# Changing a minibinder against RecQ-mediated genome instability protein 2

The surface in question belongs to RecQ-mediated genome instability protein 2 from oysters (Ostreidae). It takes in the N-terminal tail, several strands and the loops beside them, mixing hydrophobic side chains with charged ones. All structures and binding effects described here were predicted by computation, and none was measured.

Target sequence: MASILDYPARKVFVKDLTKCVRLQTQGIENGGKKKQKEWKIECNGVEFIATVVWLQGLVTEINKEEGFMILDDSTGRVKVAGYNNIPFISLSLATGQYVMVIASVSRCGDLPVVNALKLQSLTQVENAERSWSLEVMDQILHLSALG

Starting minibinder, 68 residues: MKSIKEIAKEKAKELGLEVEEDKKGNVLYLKDKNGDYYLVILREENGESFITHIDNERLKLAIKKELE

This is the structural model for those sequences.
């Protein structure tokens, strides 16, 4: 039995990853193991579950030896790892770029950690940084209305 | 009997997408001729496989049609 469940990547502020909680859902019933972590995230009083998050921010540090970068979205800093494993990527990553990241969450906390699945430069996209907070809040209003 | 992953890979190739799989087989990366790429994320639970994220609407529809 095969099915499709479509959970869009959830737009989040980095500050909301500091308080996120890993859900301890089943994965042992019937002997199965859960391949994908689920996280409870709260933004502006609205809770939602995410497996994949959408982040945007400025690249402020790159550690090539350890394979991570620091992304700052003005609400906080997040450690982004794993982007060297993305096939097809041709982006030449540099500090000062404004980027979009689709990622799985590895760790909540004071410096959250995510593993990148998709990475794209938005440096040349007009108003991408200025509009980001509105895009996140628009999603939150939509999620609240479904509720 | 084809798994949902095999169906997704077959339909992606029919749409002209180049397909790569991550190391653990949980993510399919799909590239179109314009250089844009898309994701299919898979989850295994209780011996069954599911697509939990797919960000290409043409592929999503093609898979749904195959499963009817």
């Amino acid at each position: 039995m095969a099915s499709i469940l479509d959970y869009p990547a959830r737009k989040v502020f980095v500050k909301d990853l500091t308080k996120c909680v890993r859900l301890q859902t089943q994965g042992i019933e019937n002997g199965g193991k859960k391949k994908q972590k689920e996280w409870k995230i709260e933004c502006n009083g609205v809770e939602f579950i995410a497996t994949v998050v959408w982040l945007q921010g400025l690249v402020t540090e790159i550690n090539k030896e350890e394979g991570f970068m620091i992304l700052d979205d003005s609400t906080g800093r997040v450690k982004v790892a794993g982007y060297n494993n993305i096939p097809f990527i041709s982006l030449s990553l540099a500090t000062g770029q404004y980027v979009m990241v689709i990622a799985s969450v590895s760790r909540c906390g004071d410096l959250p950690v995510v593993n990148a699945l998709k990475l794209q430069s938005l440096t040349q996209v007009e108003n991408a940084e200025r509009s980001w907070s509105l895009e996140v809040m628009d999603q939150i209003l939509h999620l609240s209305a479904l509720g | 009997m084809k798994s949902i992953k095999e169906i997704a890979k077959e339909k992606a190739k029919e749409l002209g997408l180049e397909v790569e799989e991550d190391k653990k087989g949980n993510v399919l990366y799909l590239k179109d001729k314009n250089g844009d790429y898309y994701l299919v994320i898979l989850r295994e639970e209780n011996g069954e496989s599911f697509i939990t994220h797919i960000d290409n609407e043409r592929l999503k529809l093609a898979i749904k049609k195959e499963l009817e």

The starting design could not be placed on the target with confidence. Each round changed the best design so far and was compared with it.

## Round 1: Tyr29Phe + Ile51Met

The predicted affinity of Tyr29Phe + Ile51Met came out about even with the start. Removing a hydroxyl from the binder's second strand and making a side chain on its fourth more flexible still gave no dependable binding mode, so neither change was kept.

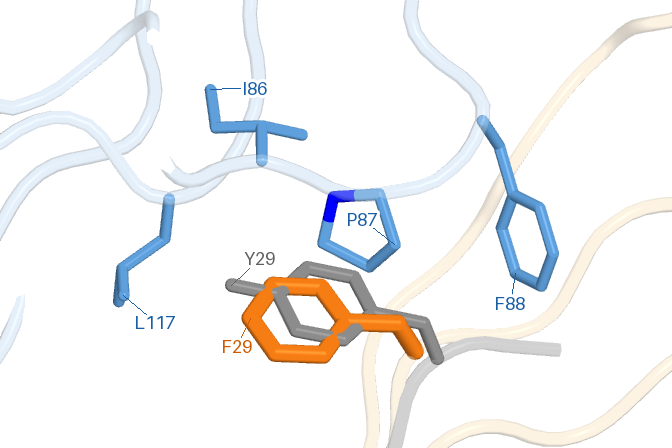
Tyr29Phe, with the old side chain in gray, the new one in orange, and target Ile86, Pro87, Phe88 and Leu117 in blue. Only one of the repeated predictions is pictured each time, with dashes for its possible hydrogen bonds; the description keeps to bonds found in a majority of the models.

## Round 2: Asn26Phe + Tyr29Trp

Introducing Asn26Phe + Tyr29Trp gave tighter predicted binding, and both were carried forward. The binder now had a defined position. Its loop residue Phe26 lay against target Lys34 and Gln36, while Trp29 rested on target Ile86, Pro87 and Phe88 and hydrogen-bonded to the backbone of target Leu117.

Tryptophan offers a broad ring and an NH donor, which plausibly suited a hydrophobic patch beside exposed backbone. Since the changes arrived together, this round could not divide the credit.

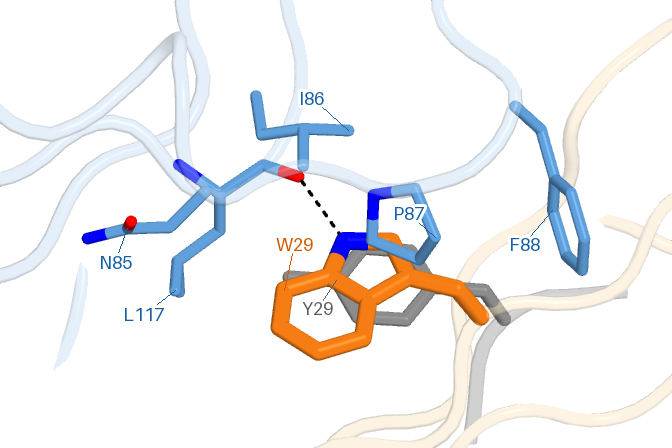
Tyr29Trp beside target Asn85, Ile86, Pro87, Phe88 and Leu117.

## Round 3: Glu20Lys

With Glu20Lys, the binder's modelled hold tightened, and the change was kept. On the first strand, lysine touched target Pro87 and Phe88 just as glutamate had, while binder Ile4 gained a contact with target Ala2. Lysine's longer hydrocarbon stem or its charge may have helped, but the local contacts did not explain the gain.

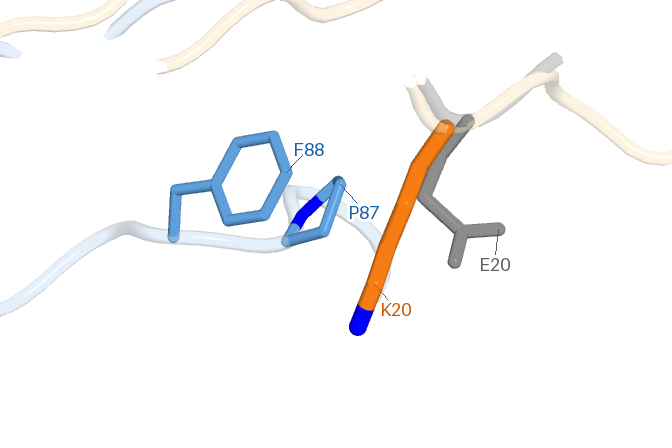
Glu20Lys next to target Pro87 and Phe88.

## Round 4: Glu18Asp + Lys20Glu

Glu18Asp + Lys20Glu was predicted to make a worse binder. Binder position 20 still met target Pro87 and Phe88, but the shorter Asp18, on the same strand, only grazed the Phe88 ring that Glu18 had leaned on. Undoing the previous gain could account for the decline, so the cost of shortening position 18 remained uncertain.

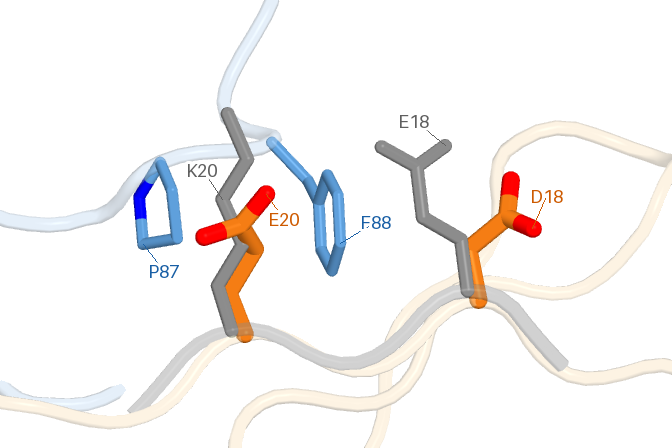
Glu18Asp + Lys20Glu with target Pro87 and Phe88.

## Round 5: Glu18Val

Under Glu18Val, computed affinity hardly moved, and Glu18 stayed. Valine preserved the contact with target Phe88, and binder Ile4 picked up target Ser3. This suggested that position 18 could serve the aromatic ring without carrying a negative charge.

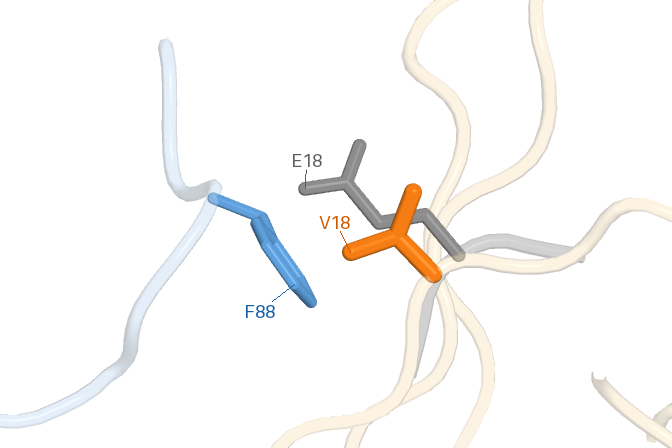
Glu18Val beside target Phe88.

## Round 6: Asn46Tyr + Leu67Glu

The predicted affinity of Asn46Tyr + Leu67Glu came out far behind the best design so far, and the binder no longer had a reliable placement. Its loop residue Asn46 had made no consistent target contact, whereas Leu67, on the second helix, had sat against target Ile4. A carboxylate facing that hydrophobic side chain seemed the likelier problem, though neither change was tried alone.

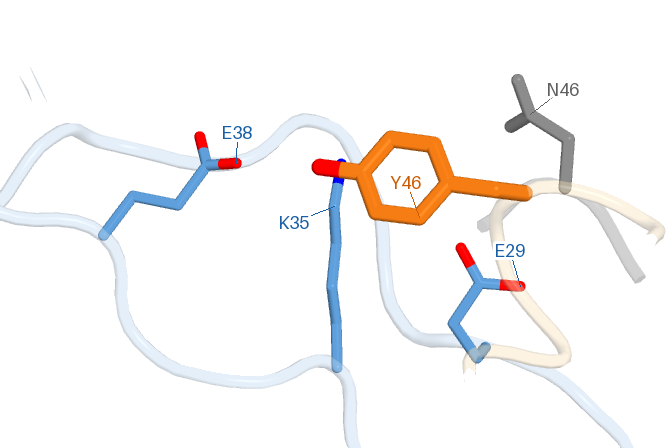
Asn46Tyr, with the variant superimposed on the earlier design's pose, near target Glu29, Lys35 and Glu38.

## Round 7: Ile54Phe

Introducing Ile54Phe gave looser predicted binding. On the fourth strand, the backbone of Ile54 had hydrogen-bonded to target Asp6; phenylalanine instead leaned on target Ile4. Binder Ile51 lost its own contact with that isoleucine, and binder Glu45 lost its salt bridge to target Lys35. The ring may have displaced its neighbours, at a cost that new packing on target Gln36 and Glu38 did not repay.

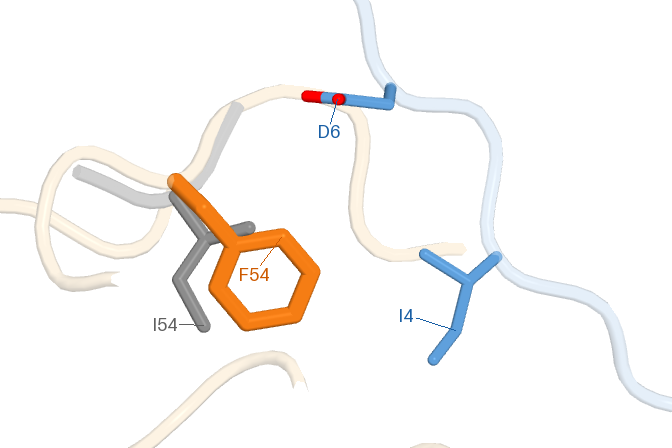
Ile54Phe with target Ile4 and Asp6.

## Round 8: Lys31Trp

With Lys31Trp, the modelled hold loosened. This second-strand position touched target Phe88 before and after, but binder Trp29 and Tyr37 both lost contact with that ring. An extra indole probably competed for a target side chain that was already well surrounded.

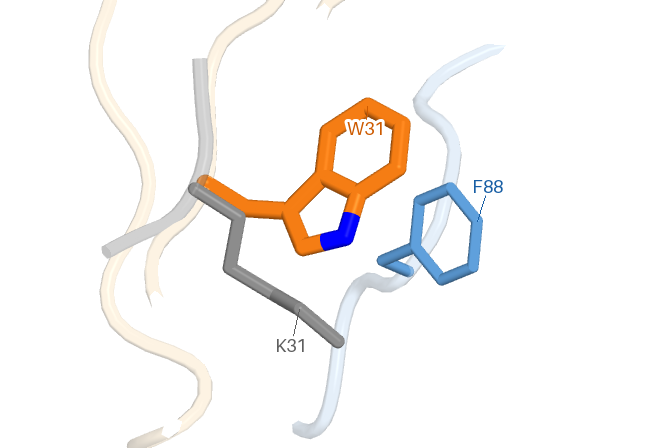
Lys31Trp next to target Phe88.

## Round 9: Leu39Lys + Glu44Asn

Leu39Lys + Glu44Asn, both on the third strand, was predicted to make a far worse binder, with no trustworthy binding mode. Leu39 had nestled against target Ile102, Leu117 and Lys118, while Glu44 had merely brushed target Lys33 and Lys35. Putting a positive charge in a largely hydrophobic spot beside a target lysine was the more plausible cause, although it was not isolated.

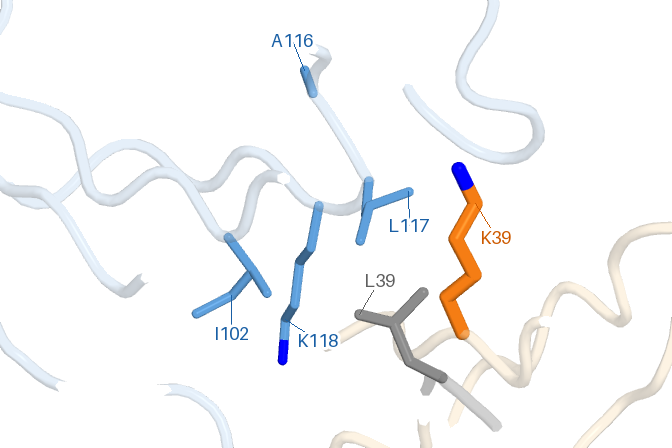
Leu39Lys among target Ile102, Ala116, Leu117 and Lys118.

## Round 10: Ile4Tyr + Trp29Met

Under Ile4Tyr + Trp29Met, computed affinity fell sharply and the binder's position became uncertain. Binder Ile4, on the first helix, had touched target Ala2. Trp29 had covered target Pro87 and Phe88 and bonded to the Leu117 backbone. Methionine has neither a flat ring nor a side-chain donor, which could explain the fall, though the tyrosine may have contributed.

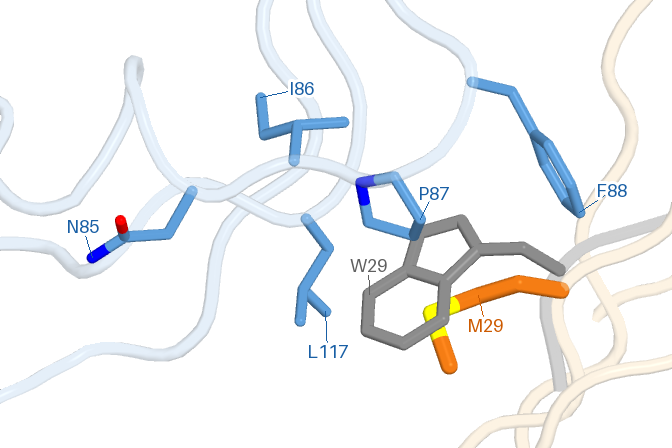
Trp29Met beside target Asn85 through Phe88 and Leu117.

## Round 11: Leu39Val

The predicted affinity of Leu39Val came out ahead, making it the best design so far. Where leucine had reached target Ile102, Leu117 and Lys118, valine touched only Lys118. However, binder Phe26, Val27 and Tyr37 gained packing against target Gln36, Leu117 and Ile89, respectively.

A smaller, β-branched residue suits a strand and may have let the surrounding sheet settle closer. That apparently outweighed losing the salt bridge from binder Glu45 to target Lys35 and a backbone hydrogen bond from binder Ile51 to target Leu5.

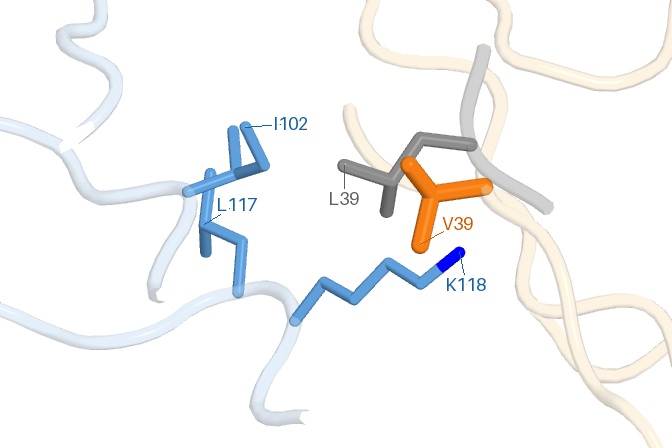
Leu39Val with target Ile102, Leu117 and Lys118.

## Round 12: Ile4Trp + Trp29Met

Introducing Ile4Trp + Trp29Met gave far looser predicted binding and no dependable placement. Binder Ile4 had only skimmed target Ala2, Ser3 and Ile4, whereas Trp29 had engaged target Ile86, Pro87, Phe88 and the Leu117 backbone. Suspicion again fell on the lost indole, but both methionine variants also put a bulky aromatic at binder position 4.

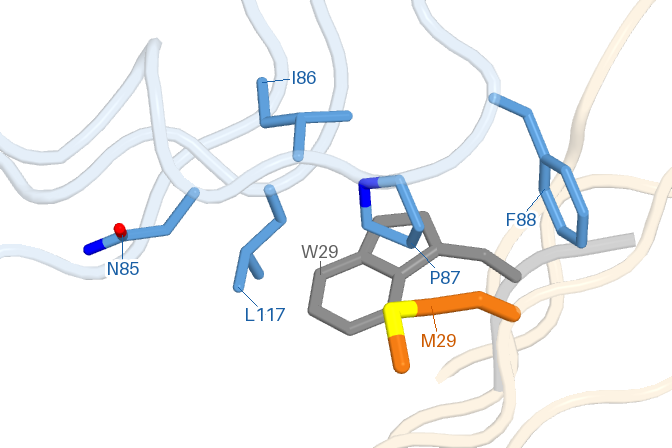
Trp29Met with target Asn85, Ile86, Pro87, Phe88 and Leu117.

## Round 13: Leu42Phe + Lys60Tyr

With Leu42Phe + Lys60Tyr, the modelled hold tightened, and both changes were carried forward. Position 42, on the third strand, kept its backbone hydrogen bond to target Gln36. On the second helix, Lys60 had simply touched target Ile4; tyrosine spread across Ile4 and Leu5 and hydrogen-bonded to the Ile4 backbone. Binder Glu45 also regained its salt bridge to target Lys35.

A ring with a polar tip seemed well matched to this hydrophobic tail and its accessible backbone, although Phe42 could have shared in the gain.

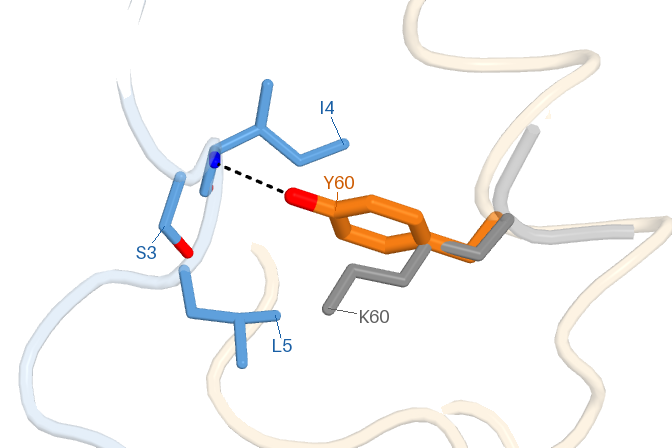
Lys60Tyr beside target Ser3, Ile4 and Leu5.

## Round 14: Tyr37Phe + Arg43Trp

Tyr37Phe + Arg43Trp, both on the third strand, was predicted to make a much worse binder. Phe37 still met target Ile86, Phe88 and Lys118, but lost the Ile89 contact and the hydrogen bonds to Lys118 and the Leu119 backbone. Trp43 kept arginine's packing on target Tyr7 and Thr51 and added Gln36 and Glu38, yet traded salt bridges with Asp6 and Glu38 for a hydrogen bond to Glu38.

Binder Ile51 and Tyr60 also lost hydrogen bonds to the target's tail, and Glu45 its salt bridge. Extra aromatic surface apparently could not replace these polar links, whichever change mattered more.

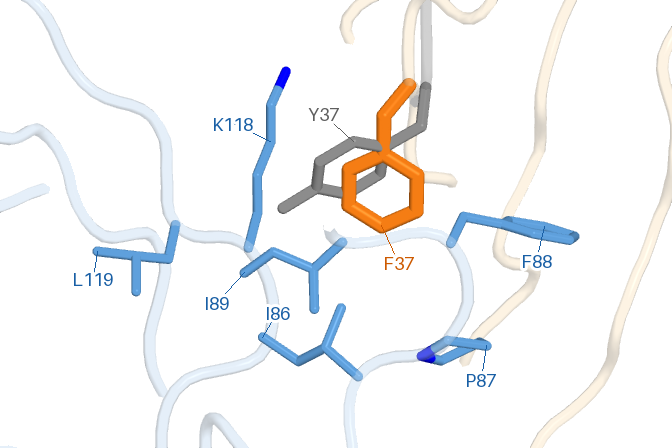
Tyr37Phe among target Ile86 through Ile89, Lys118 and Leu119.

## Round 15: Trp29Ile

Under Trp29Ile, computed affinity dropped steeply. Isoleucine still touched target Pro87 and Phe88, but lost Ile86 and the hydrogen bond to the Leu117 backbone. Farther away, binder Ile41 and Leu67 came off target Val52 and Ile4, respectively. This change isolated position 29 and suggested that hydrophobicity was not enough without the indole's reach and donor.

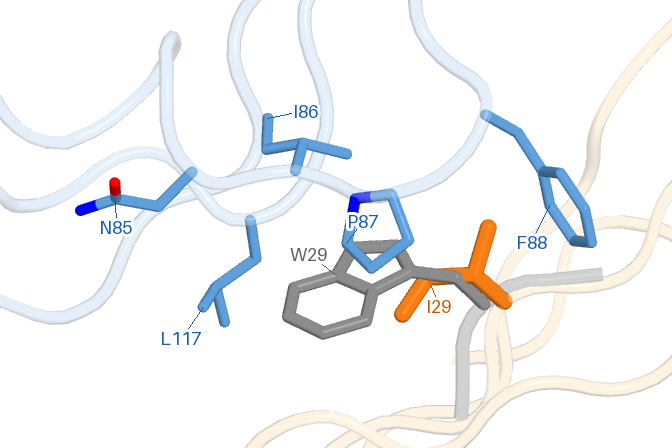
Trp29Ile next to target Asn85 through Phe88 and Leu117.

## Round 16: Glu18Ile + Asp55Gln

The predicted affinity of Glu18Ile + Asp55Gln came out far behind. Ile18 maintained the contact with target Phe88, but the loop residue Asp55 had formed a salt bridge with target Lys118, which neutral glutamine scarcely reached. Binder Tyr60 lost its hydrogen bond to target Ile4, and Lys64 its packing there. Since valine had been tolerated at position 18, the missing charge pair was the likelier explanation.

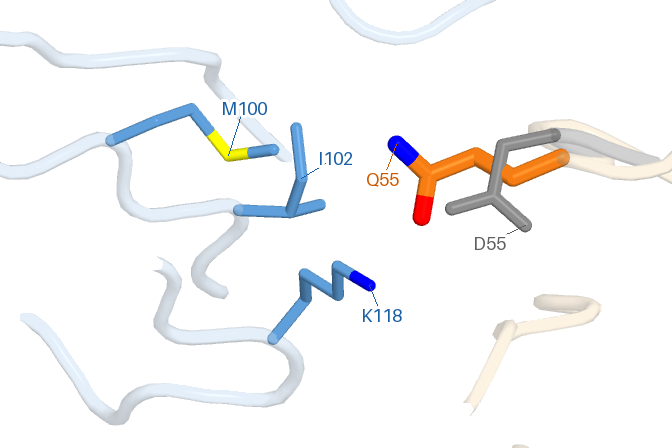
Asp55Gln with target Met100, Ile102 and Lys118.

## Round 17: Tyr38Asp

Introducing Tyr38Asp left predicted binding about steady, so it was not kept. On the third strand, tyrosine had made only glancing contact with target Lys118, while aspartate formed a salt bridge to it. That lysine already had binder Asp55 as a partner, so another carboxylate may have gained little over the cost of shedding water.

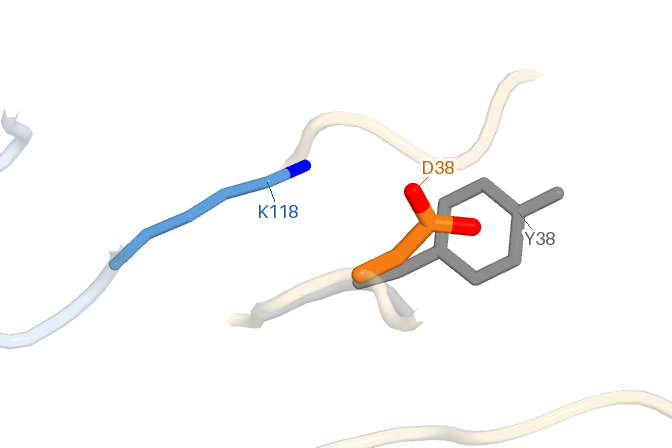
Tyr38Asp beside target Lys118.

## The final design

The best design overall came from round 13 and carried Glu20Lys + Asn26Phe + Tyr29Trp + Leu39Val + Leu42Phe + Lys60Tyr. It was predicted to bind far better than the start, with a confidently modelled interface.

Final sequence: MKSIKEIAKEKAKELGLEVKEDKKGFVLWLKDKNGDYYVVIFREENGESFITHIDNERLYLAIKKELE

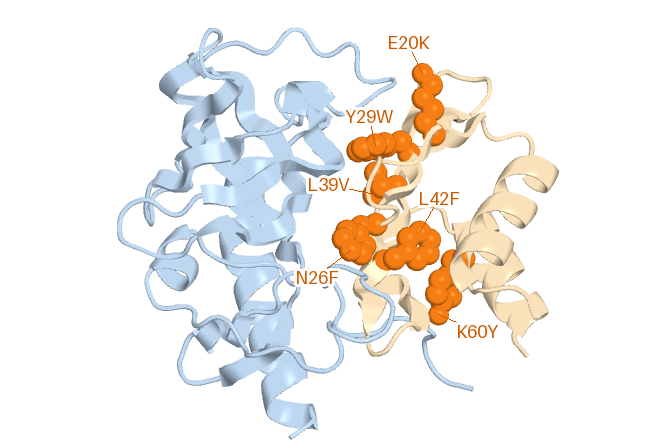
The whole final complex, with the target in pale blue, the binder in pale orange, and side chains that differ from the start as orange spheres.

## What this target wants from a binder

The predictions favored aromatic side chains that cover hydrophobic surface while hydrogen-bonding to target backbone. Binder Trp29, between the target's Phe88 loop and Leu117, had the clearest support. Tyr37 near target Leu119 and Tyr60 on target Ile4 and Leu5 fitted the same pattern, though they were tested only in pairs.

Around these, the models preferred a small hydrophobic residue at binder position 39 and lysine at 20. Paired changes also supported Phe26 against target Lys34 and Gln36, a hydrophobic residue at 67 against target Ile4, Arg43 facing target Asp6 and Glu38, and Asp55 facing target Lys118.

The predictions argued against replacing Trp29 or adding large rings at binder positions 31 and 54, where they cost neighbours their contacts. Less directly, they argued against placing charges at 39 or 67 and removing them from 43 or 55.